# Side-chain swaps in an antibody Fv designed against an Acidovorax AlpA family protein

The target, an AlpA family phage regulatory protein from an unclassified Acidovorax, or possibly one domain of it: MALKAIPIQPDGADTDVPLKLIRRAELANMLGISRSMTYLKGKPDSRYFDPLFPVPIRIGVRMRCFLLSDVKKYLDALAQQRLAA

The starting Fv: VH: EVQLVQSGAEVKKPGESLKISCKGSGYTFTDYAIGWVRQMPGKGLEWMGFIDPEDGNTNYAPSFQGQVTISADKSISTAYLQWSSLKASDTAMYYCARSASPKNPMLLGSWGQGTLVTVSS VL: DIQMTQSPSSLSASVGDRVTITCRASQSVSLLLAWYQQKPGKAPKLLIYAADRLQSGVPSRFSGSGSGTDFTLTISSLQPEDFATYYCQQNLIAPATFGQGTKVEIK

Here is the predicted structure of the unmutated complex.
């Protein structure tokens, strides 16, 4: 199931962002990109490398997830970067 | 291996022109911006600007706008920094650097070795 | 233009010391803050990007923190090869200004 989008605004507000883990497939859906692209955005040697892209955290033995708060910080930073362009 | 090799040291007189080069290798040259950084003797780093080699688009710091020209020849994977009329105050070390990511041309990943430019009467 | 102010301008420290350098932006730069190391006679080297992300090949004793206007570079246990000048740089808004530098010297 896709997580409902949290409004993305360049104000840095985090008062109502829940502490929540999301999986890579859900992140891909939220960003409108392929799951493969979410790996490429995190790889320093990739031409798709995005220095701001959220870093996954390890849960359990082999599960990697993203903090929703980190995704919000990423989207806020992207918004600031576009406004500055 | 990403490498940026800059042209050699220059000793010039005021009023002369100069074009220094920065050749990139080990990566697709047009995928990454090339930035230029000045360091005057005993001083810190100053961001001068960058070029996107794919389309030739440039961005200059205000203090360097109109003072230098940043250009590139993508056919030979080379960026240039150029003065039409040097001043003694242009004496400095000049570095080129490749962006660490196509997404941010101002984040400087790999650096050239520097080109020392000395301008004296 | 965004002014970047580093503190201190210089410091003396011994091998094994914990070293902390701060960088303050005149307005928010979000996470778009990098740290560079420069040794005498050498080109600068990227250490930290996006405020707290370690560049490949950089030792884990280096770390970064902060967002917005206040940022910190920490060296947890100073090594002989860490005596250098350190620069912060914001890369949100052109011109991508550097701080004035912090020289770390041997005591």
């Amino acid at each position: 199931m896709a997580l409902k989008a949290i409004p993305i605004q360049p104000d840095g507000a985090d008062t109502d962002v829940p502490l929540k883990l999301i999986r890579r497939a859900e992140l891909a859906n939220m960003l409108g990109i392929s799951r493969s692209m979410t790996y490429l955005k995190g790889k320093p040697d990739s031409r798709y490398f995005d220095p701001l892209f959220p870093v996954p955290i390890r849960i359990g033995v082999r599960m990697r997830c993203f903090l929703l708060s980190d995704v919000k910080k990423y989207l806020d930073a992207l918004a600031q970067q576009r406004l500055a362009a | 291996e990403v490498q940026l090799v800059q042209s050699g040291a220059e000793v010039k007189k005021p009023g002369e022109s100069l074009k220094i080069s920065c050749k990139g290798s080990g990566y697709t040259f047009t995928d990454y911006a090339i930035g230029w950084v000045r360091q005057m003797p005993g001083k810190g780093l100053e961001w001068m600007g960058f070029i996107d080699p794919e389309d030739g688009n440039t961005n200059y710091a205000p203090s360097f706008q109109g003072q230098v020209t940043i250009s590139a020849d993508k056919s030979i994977s080379t960026a240039y920094l150029q003065w039409s009329s040097l001043k003694a105050s242009d004496t400095a070390m000049y570095y080129c650097a490749r962006s660490a990511s196509p997404k941010n041309p101002m984040l400087l990943g790999s650096w050239g070795q520097g080109t020392l430019v000395t301008v004296s009467s | 233009d965004i002014q970047m102010t580093q503190s201190p301008s210089s410091l003396s420290a011994s091998v094994g010391d914990r070293v902390t350098i701060t960088c303050r932006a005149s307005q928010s730069v979000s996470l778009l803050l990098a740290w560079y190391q420069q040794k005498p006679g050498k080109a600068p080297k990227l250490l930290i990007y996006a405020a707290d992300r370690l560049q490949s090949g950089v030792p884990s004793r280096f770390s970064g923190s902060g967002s917005g206007t206040d940022f910190t570079l920490t060296i947890s246990s100073l090594q002989p090869e860490d005596f250098a000048t350190y620069y912060c740089q914001q890369n949100l808004i052109a011109p991508a200004t550097f701080g004035q530098g912090t020289k770390v010297e041997i005591k």

The site combined a loop within P44–V55 with helical residues, including K41, A77, Q80, Q81 and A84. Target residues carry no prefix, whereas H: and L: mark the binder's heavy and light chains, each numbered sequentially. Initially, CDR-H3 met R47 and F49–P51, CDR-L2 followed the P51–F53 backbone, and CDR-L1 and CDR-L3 reached the helix bearing Q81.

Nothing was assayed, and all structures and binding effects were computed. Each mutant was made from, and compared with, the best design so far, termed the template.

## 1. L:A50Y/L:I93L

The binder bearing L:A50Y/L:I93L was predicted to engage the target far less tightly than the template. L:A50 had grazed P51 and L52, while L:I93 rested against A84. Tyrosine may have crowded the loop, but without a reliable pose neither swap could be blamed.

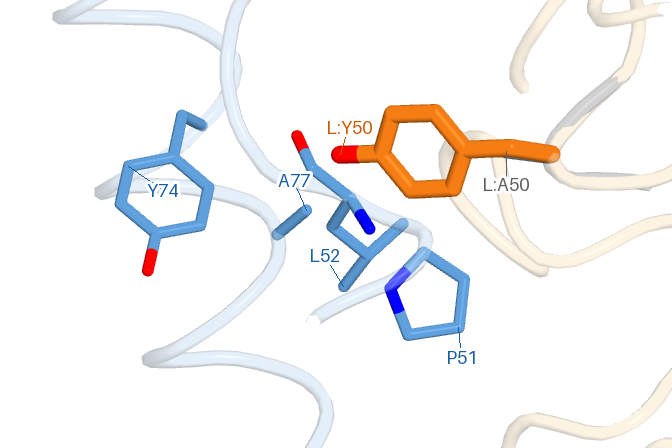
L:A50Y overlaid on the template's pose near P51 and L52, with the old side chain gray, the new orange and target residues blue. Only one of the repeated predictions is pictured each time, with dashes for its possible hydrogen bonds; the text goes by what most predictions agree on, which may be fewer bonds.

## 2. H:K103E/L:I93S

The H:K103E/L:I93S mutant was expected to bind far less avidly. H:K103 had lain against D50, close to the like-charged K41, so glutamate might have traded one repulsion for another. Serine shortened the side chain facing A84. The complex could not be modelled with confidence, leaving the cause open.

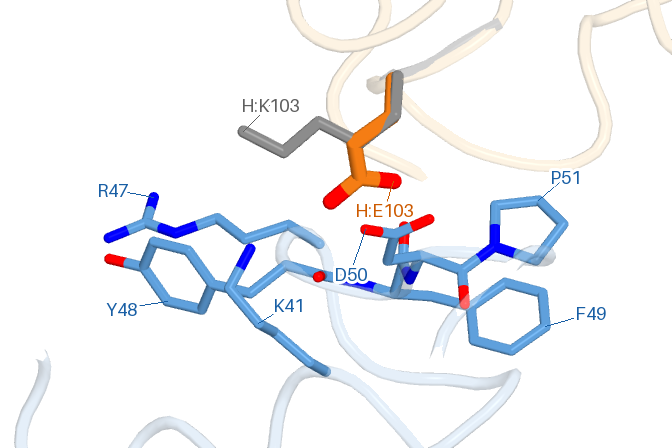
H:K103E overlaid on the template's pose near K41 and D50.

## 3. H:P102Q/L:I93L

The H:P102Q/L:I93L variant engaged the target far less strongly in the model, with no dependable pose. H:P102 had leaned on R47, and replacing proline may have loosened CDR-H3. Its effect was inseparable from that of leucine opposite A84.

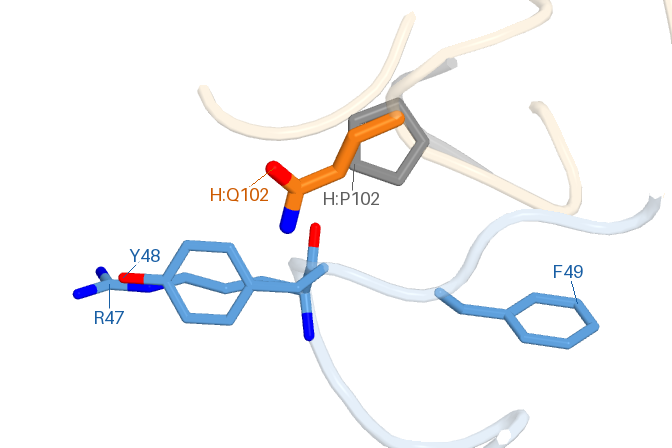
H:P102Q overlaid on the template's pose near R47.

## 4. L:I93G

With L:I93G, predicted affinity rose greatly, and this mutant became the template. Isoleucine had packed against A84, which glycine scarcely reached. The contacts did not explain the gain, although removing a β-branched side chain might have let CDR-L3 settle more comfortably.

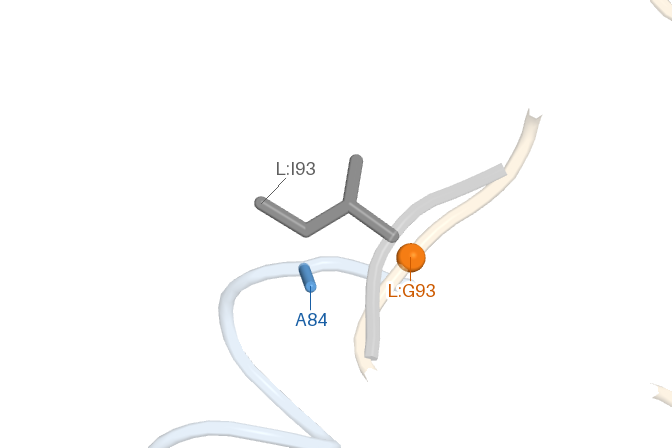
L:I93G beside target A84.

## 5. H:S101T/L:L32W

The binder bearing H:S101T/L:L32W was computed to hold the target far less tightly. H:S101 had hydrogen-bonded to the F49 backbone and nestled against F49 and P51, while L:L32 contacted L52 and Q81. Both swaps added bulk that may not have fitted, but the pose was too uncertain to tell.

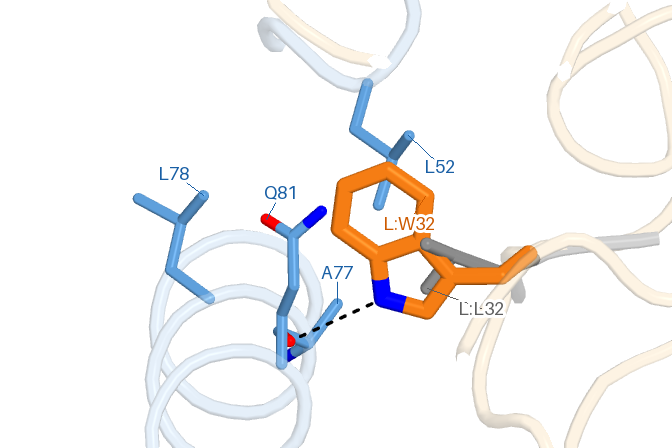
L:L32W among target L52, A77, L78 and Q81.

## 6. L:L32Y/L:L92I

The L:L32Y/L:L92I mutant was expected to bind more avidly, and both swaps were carried forward. Tyrosine retained leucine's contacts with L52 and Q81, reached A77, and hydrogen-bonded to Q81 and the A77 backbone. L:I92 met Q80, Q81 and A84 as leucine had.

Nearby, L:S28 gained a hydrogen bond to Q80, and L:L31 and L:A50 closed on L52, while L:R53 left V55. Tyrosine's ring and hydroxyl suited this partly polar surface, but the gain could not be assigned to either swap.

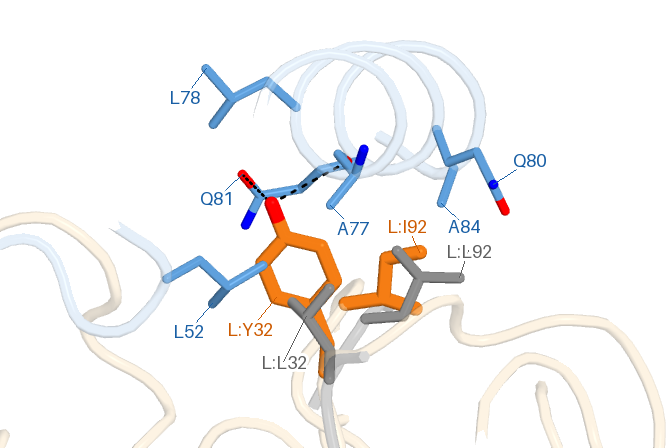
L:L32Y/L:L92I with target L52, A77, Q80, Q81 and A84.

## 7. L:Y49M/L:R53F

In the model, the L:Y49M/L:R53F variant engaged the target far less strongly and found no trustworthy pose. The framework residue L:Y49 had covered F49 and P51, and L:R53 had hydrogen-bonded to the backbone of P51, L52 and F53. Methionine lacked the ring and phenylalanine the donors, so either loss could have mattered.

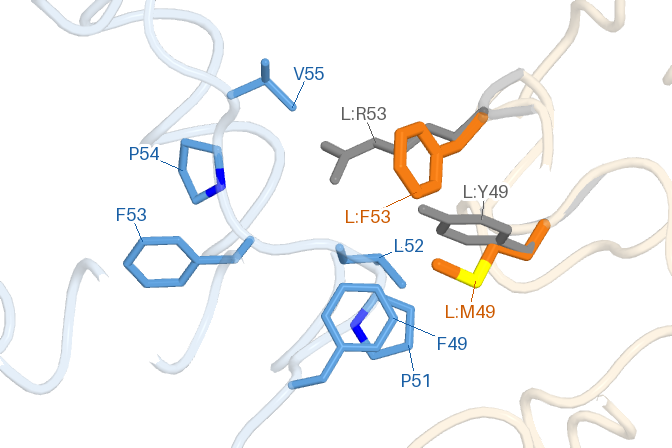
L:Y49M/L:R53F overlaid on the template's pose along F49 and P51–V55.

## 8. H:A100I/L:G93K

With H:A100I/L:G93K, predicted affinity increased, and the pair entered the template. H:A100 had only brushed P44 and F49, whereas isoleucine lay against F49 and P51, plausibly burying more nonpolar surface. Lysine restored a contact with A84 that glycine had not sustained. Either swap could have contributed.

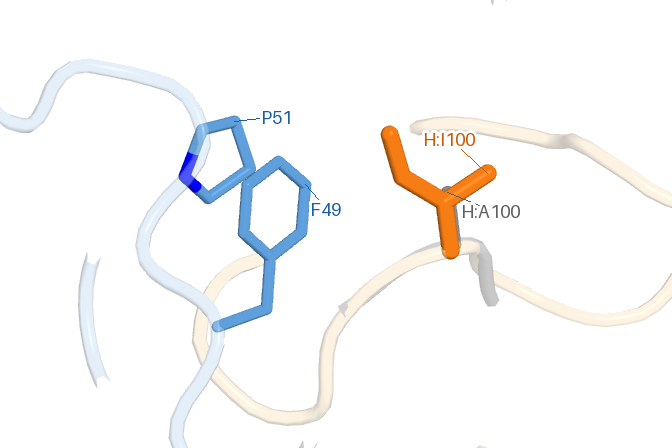
H:A100I against target F49 and P51.

## 9. L:R53L

The binder bearing L:R53L was predicted to engage the target less tightly. Leucine touched V55 but gave up arginine's packing against L52 and its hydrogen bonds to the P51–F53 backbone. A nonpolar contact apparently could not replace donors directed at the loop's carbonyls.

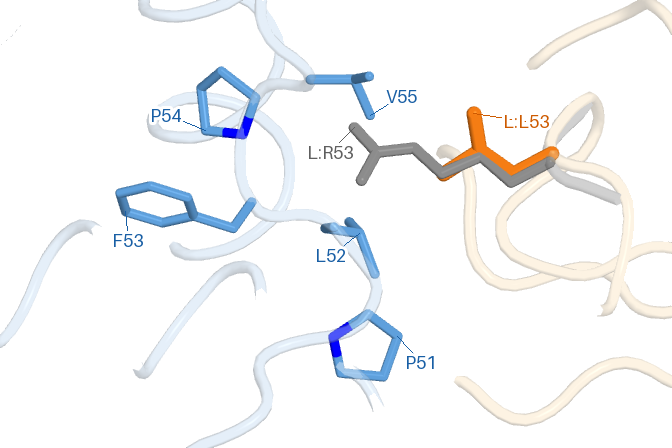
L:R53L alongside target P51–V55.

## 10. H:Y32F/H:S101Y

The H:Y32F/H:S101Y mutant was expected to bind far less avidly. H:F32 skimmed D45–R47 just as tyrosine had. H:Y101 met D50 and P51 but lost serine's packing and backbone hydrogen bond with F49. H:I100 left P51 and H:K103 left D50, although H:R98 gained a salt bridge to D45. These shifts suggested that the large ring disturbed CDR-H3, though it was not tested alone.

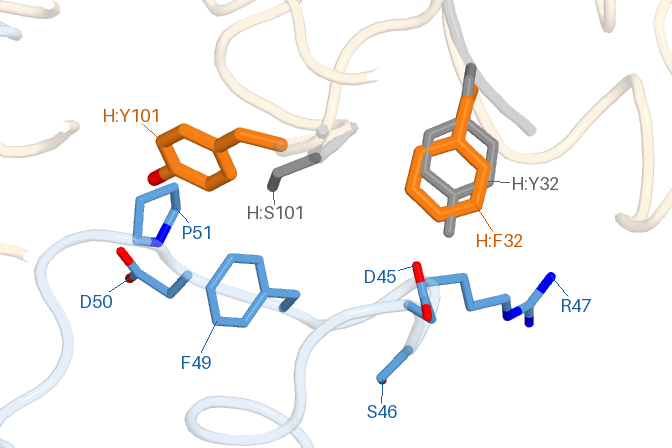
H:Y32F/H:S101Y with target D45–R47 and F49–P51.

## 11. H:I100A/H:K103R

The H:I100A/H:K103R variant engaged the target less strongly in the prediction. Arginine kept the D50 contact, added P51 and hydrogen-bonded to Q81, while alanine surrendered isoleucine's packing against F49 and P51. The result was consistent with a useful H:I100, although arginine might also have been costly.

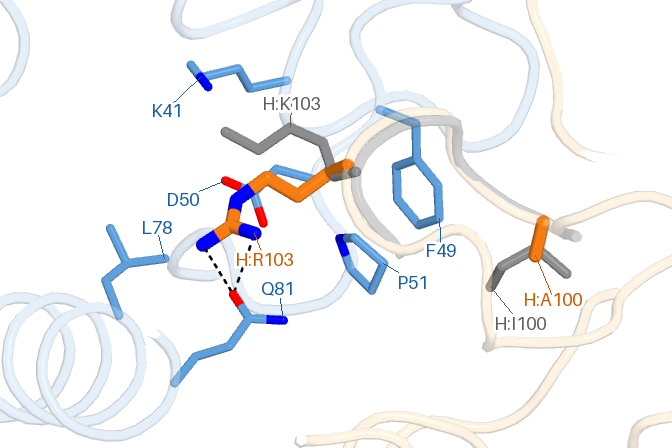
H:I100A/H:K103R with target F49, D50, P51 and Q81.

## 12. L:K93E

With L:K93E, computed affinity decreased. Glutamate left A84 for a salt bridge with R82. New contacts joined H:K103 to Q81, H:M106 to L83 and L:I92 to the R82 backbone. However, L:I92 lost A84, and the hydrogen bonds from L:S28 to Q80 and L:Y32 to Q81 disappeared. The charge pair seemingly came with a less favorable fit along the helix.

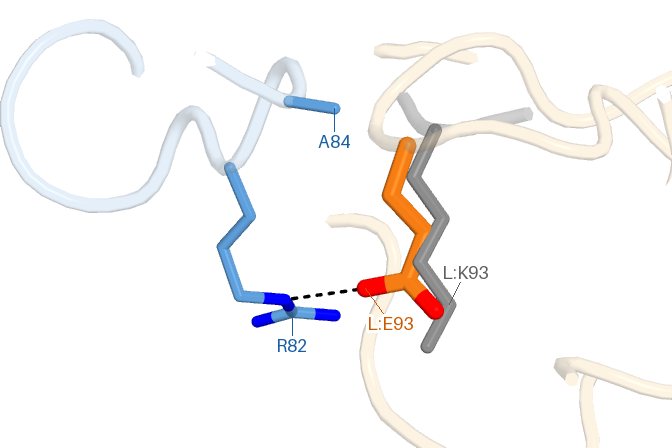
L:K93E with target R82 and A84.

## 13. L:R53K/L:K93E

The binder bearing L:R53K/L:K93E was modelled as engaging the target far less tightly. L:K53 preserved the backbone hydrogen bonds but not the L52 packing, and L:E93 again paired with R82. L:L31 gained A77, while L:S28 lost Q80 and L:I92 lost Q81. The decline exceeded that of L:K93E alone, suggesting that arginine's broad guanidinium offered something lysine lacked.

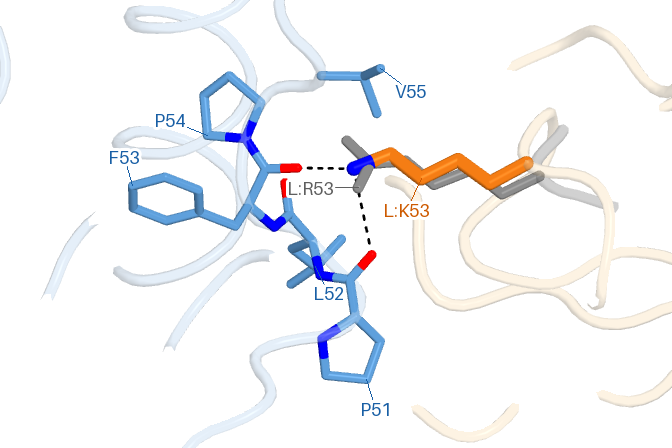
L:R53K alongside target P51–V55.

## 14. L:A50H

The L:A50H mutant was expected to bind far less avidly. Histidine pressed against L52, where alanine had only lightly touched P51 and L52, and L:S28 lost its hydrogen bond to Q80. As with the earlier tyrosine, a ring here may have been too bulky for close approach.

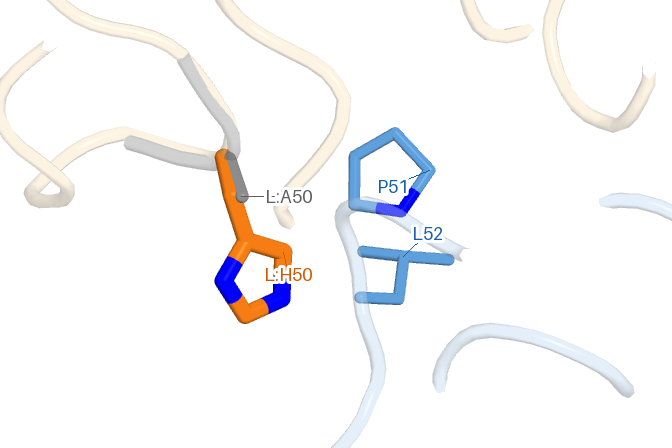
L:A50H facing target P51 and L52.

## 15. H:D31P

The H:D31P variant was computed to engage the target about as strongly as the template, which was retained. Proline kept aspartate's packing against R47 but lost the salt bridge. That charge pair apparently added little, as is common where water competes for the charges.

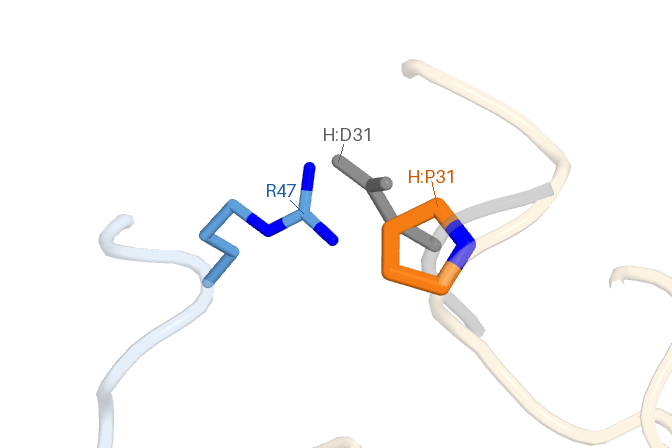
H:D31P beside target R47.

## 16. L:Y32L

With L:Y32L, predicted affinity stayed about the same, and the template kept tyrosine. Leucine still met L52 and Q81 but lost A77 and the hydrogen bonds. L:R53 regained V55, while L:L31 left L52. Tyrosine's polar contacts thus seemed dispensable here, hinting that L:L92I had contributed to their earlier joint gain.

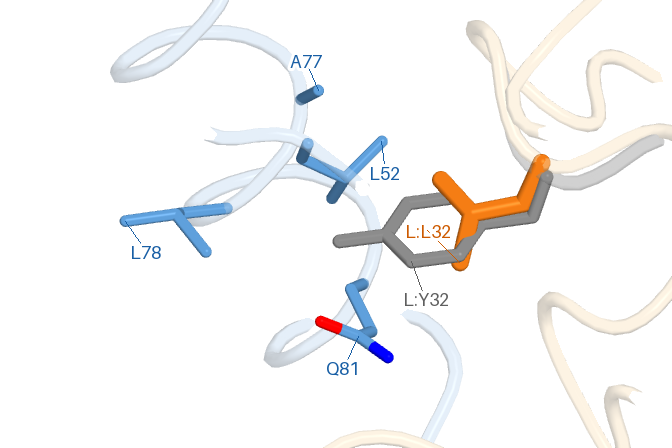
L:Y32L among target L52, A77, L78 and Q81.

## 17. H:K103Y/L:L92 position swap L:I92N

The binder bearing H:K103Y/L:I92N was predicted to engage the target far less tightly. Tyrosine removed the positive charge near K41 and spread over Y48, F49 and D50. Asparagine exchanged packing against Q81 and A84 for a backbone-to-backbone hydrogen bond with R82. L:Y32 also lost its bond to Q81, and L:K93 left A84. A loosened grip on the helix was a plausible cause, but neither swap was isolated.

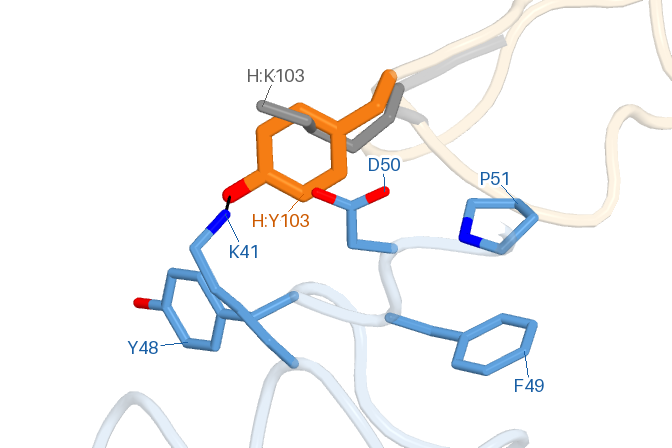
H:K103Y with target K41 and Y48–P51.

## The final design and the target's preferences

The best design arose in mutant 8 and differed from the start by H:A100I/L:L32Y/L:L92I/L:I93K. It was predicted to bind far more strongly than the starting Fv, through a confidently modelled interface.

Its sequence was: VH: EVQLVQSGAEVKKPGESLKISCKGSGYTFTDYAIGWVRQMPGKGLEWMGFIDPEDGNTNYAPSFQGQVTISADKSISTAYLQWSSLKASDTAMYYCARSISPKNPMLLGSWGQGTLVTVSS VL: DIQMTQSPSSLSASVGDRVTITCRASQSVSLYLAWYQQKPGKAPKLLIYAADRLQSGVPSRFSGSGSGTDFTLTISSLQPEDFATYYCQQNIKAPATFGQGTKVEIK

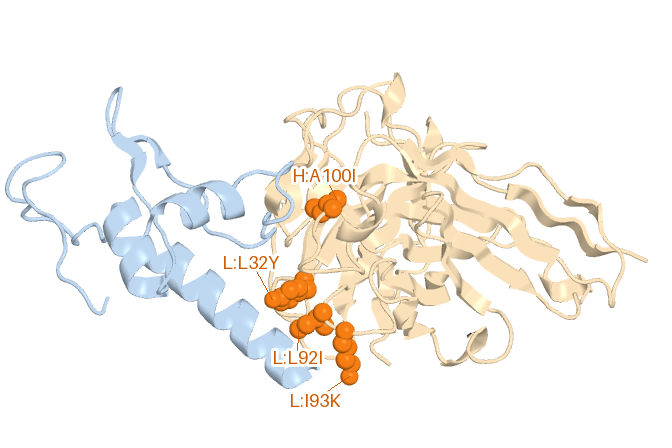
The final complex, with the target pale blue, the binder pale orange and side chains differing from the start as orange spheres.

On the target loop, the predictions favored covering F49 and P51 with H:I100, H:L107 and L:Y49, keeping a small hydrogen-bonding serine at H:101, and keeping proline at H:102 against R47. Evidence for these positions came from paired swaps or contacts alone. Single swaps supported arginine at L:53 for the P51–F53 backbone and a small residue at L:50. No mutant replacing H:K103 improved predicted binding, despite its proximity to K41.

Along the helix, the predictions favored tyrosine or leucine at L:32 and, tentatively, isoleucine at L:92 against Q81 and A84. At L:93, glycine outperformed isoleucine and lysine outperformed glutamate. They argued against a ring at L:50, nonpolar replacements for L:R53 and, less certainly, extra bulk at H:101. Salt bridges were a poor guide, since the one to R47 appeared expendable and the one to R82 accompanied weaker predicted binding.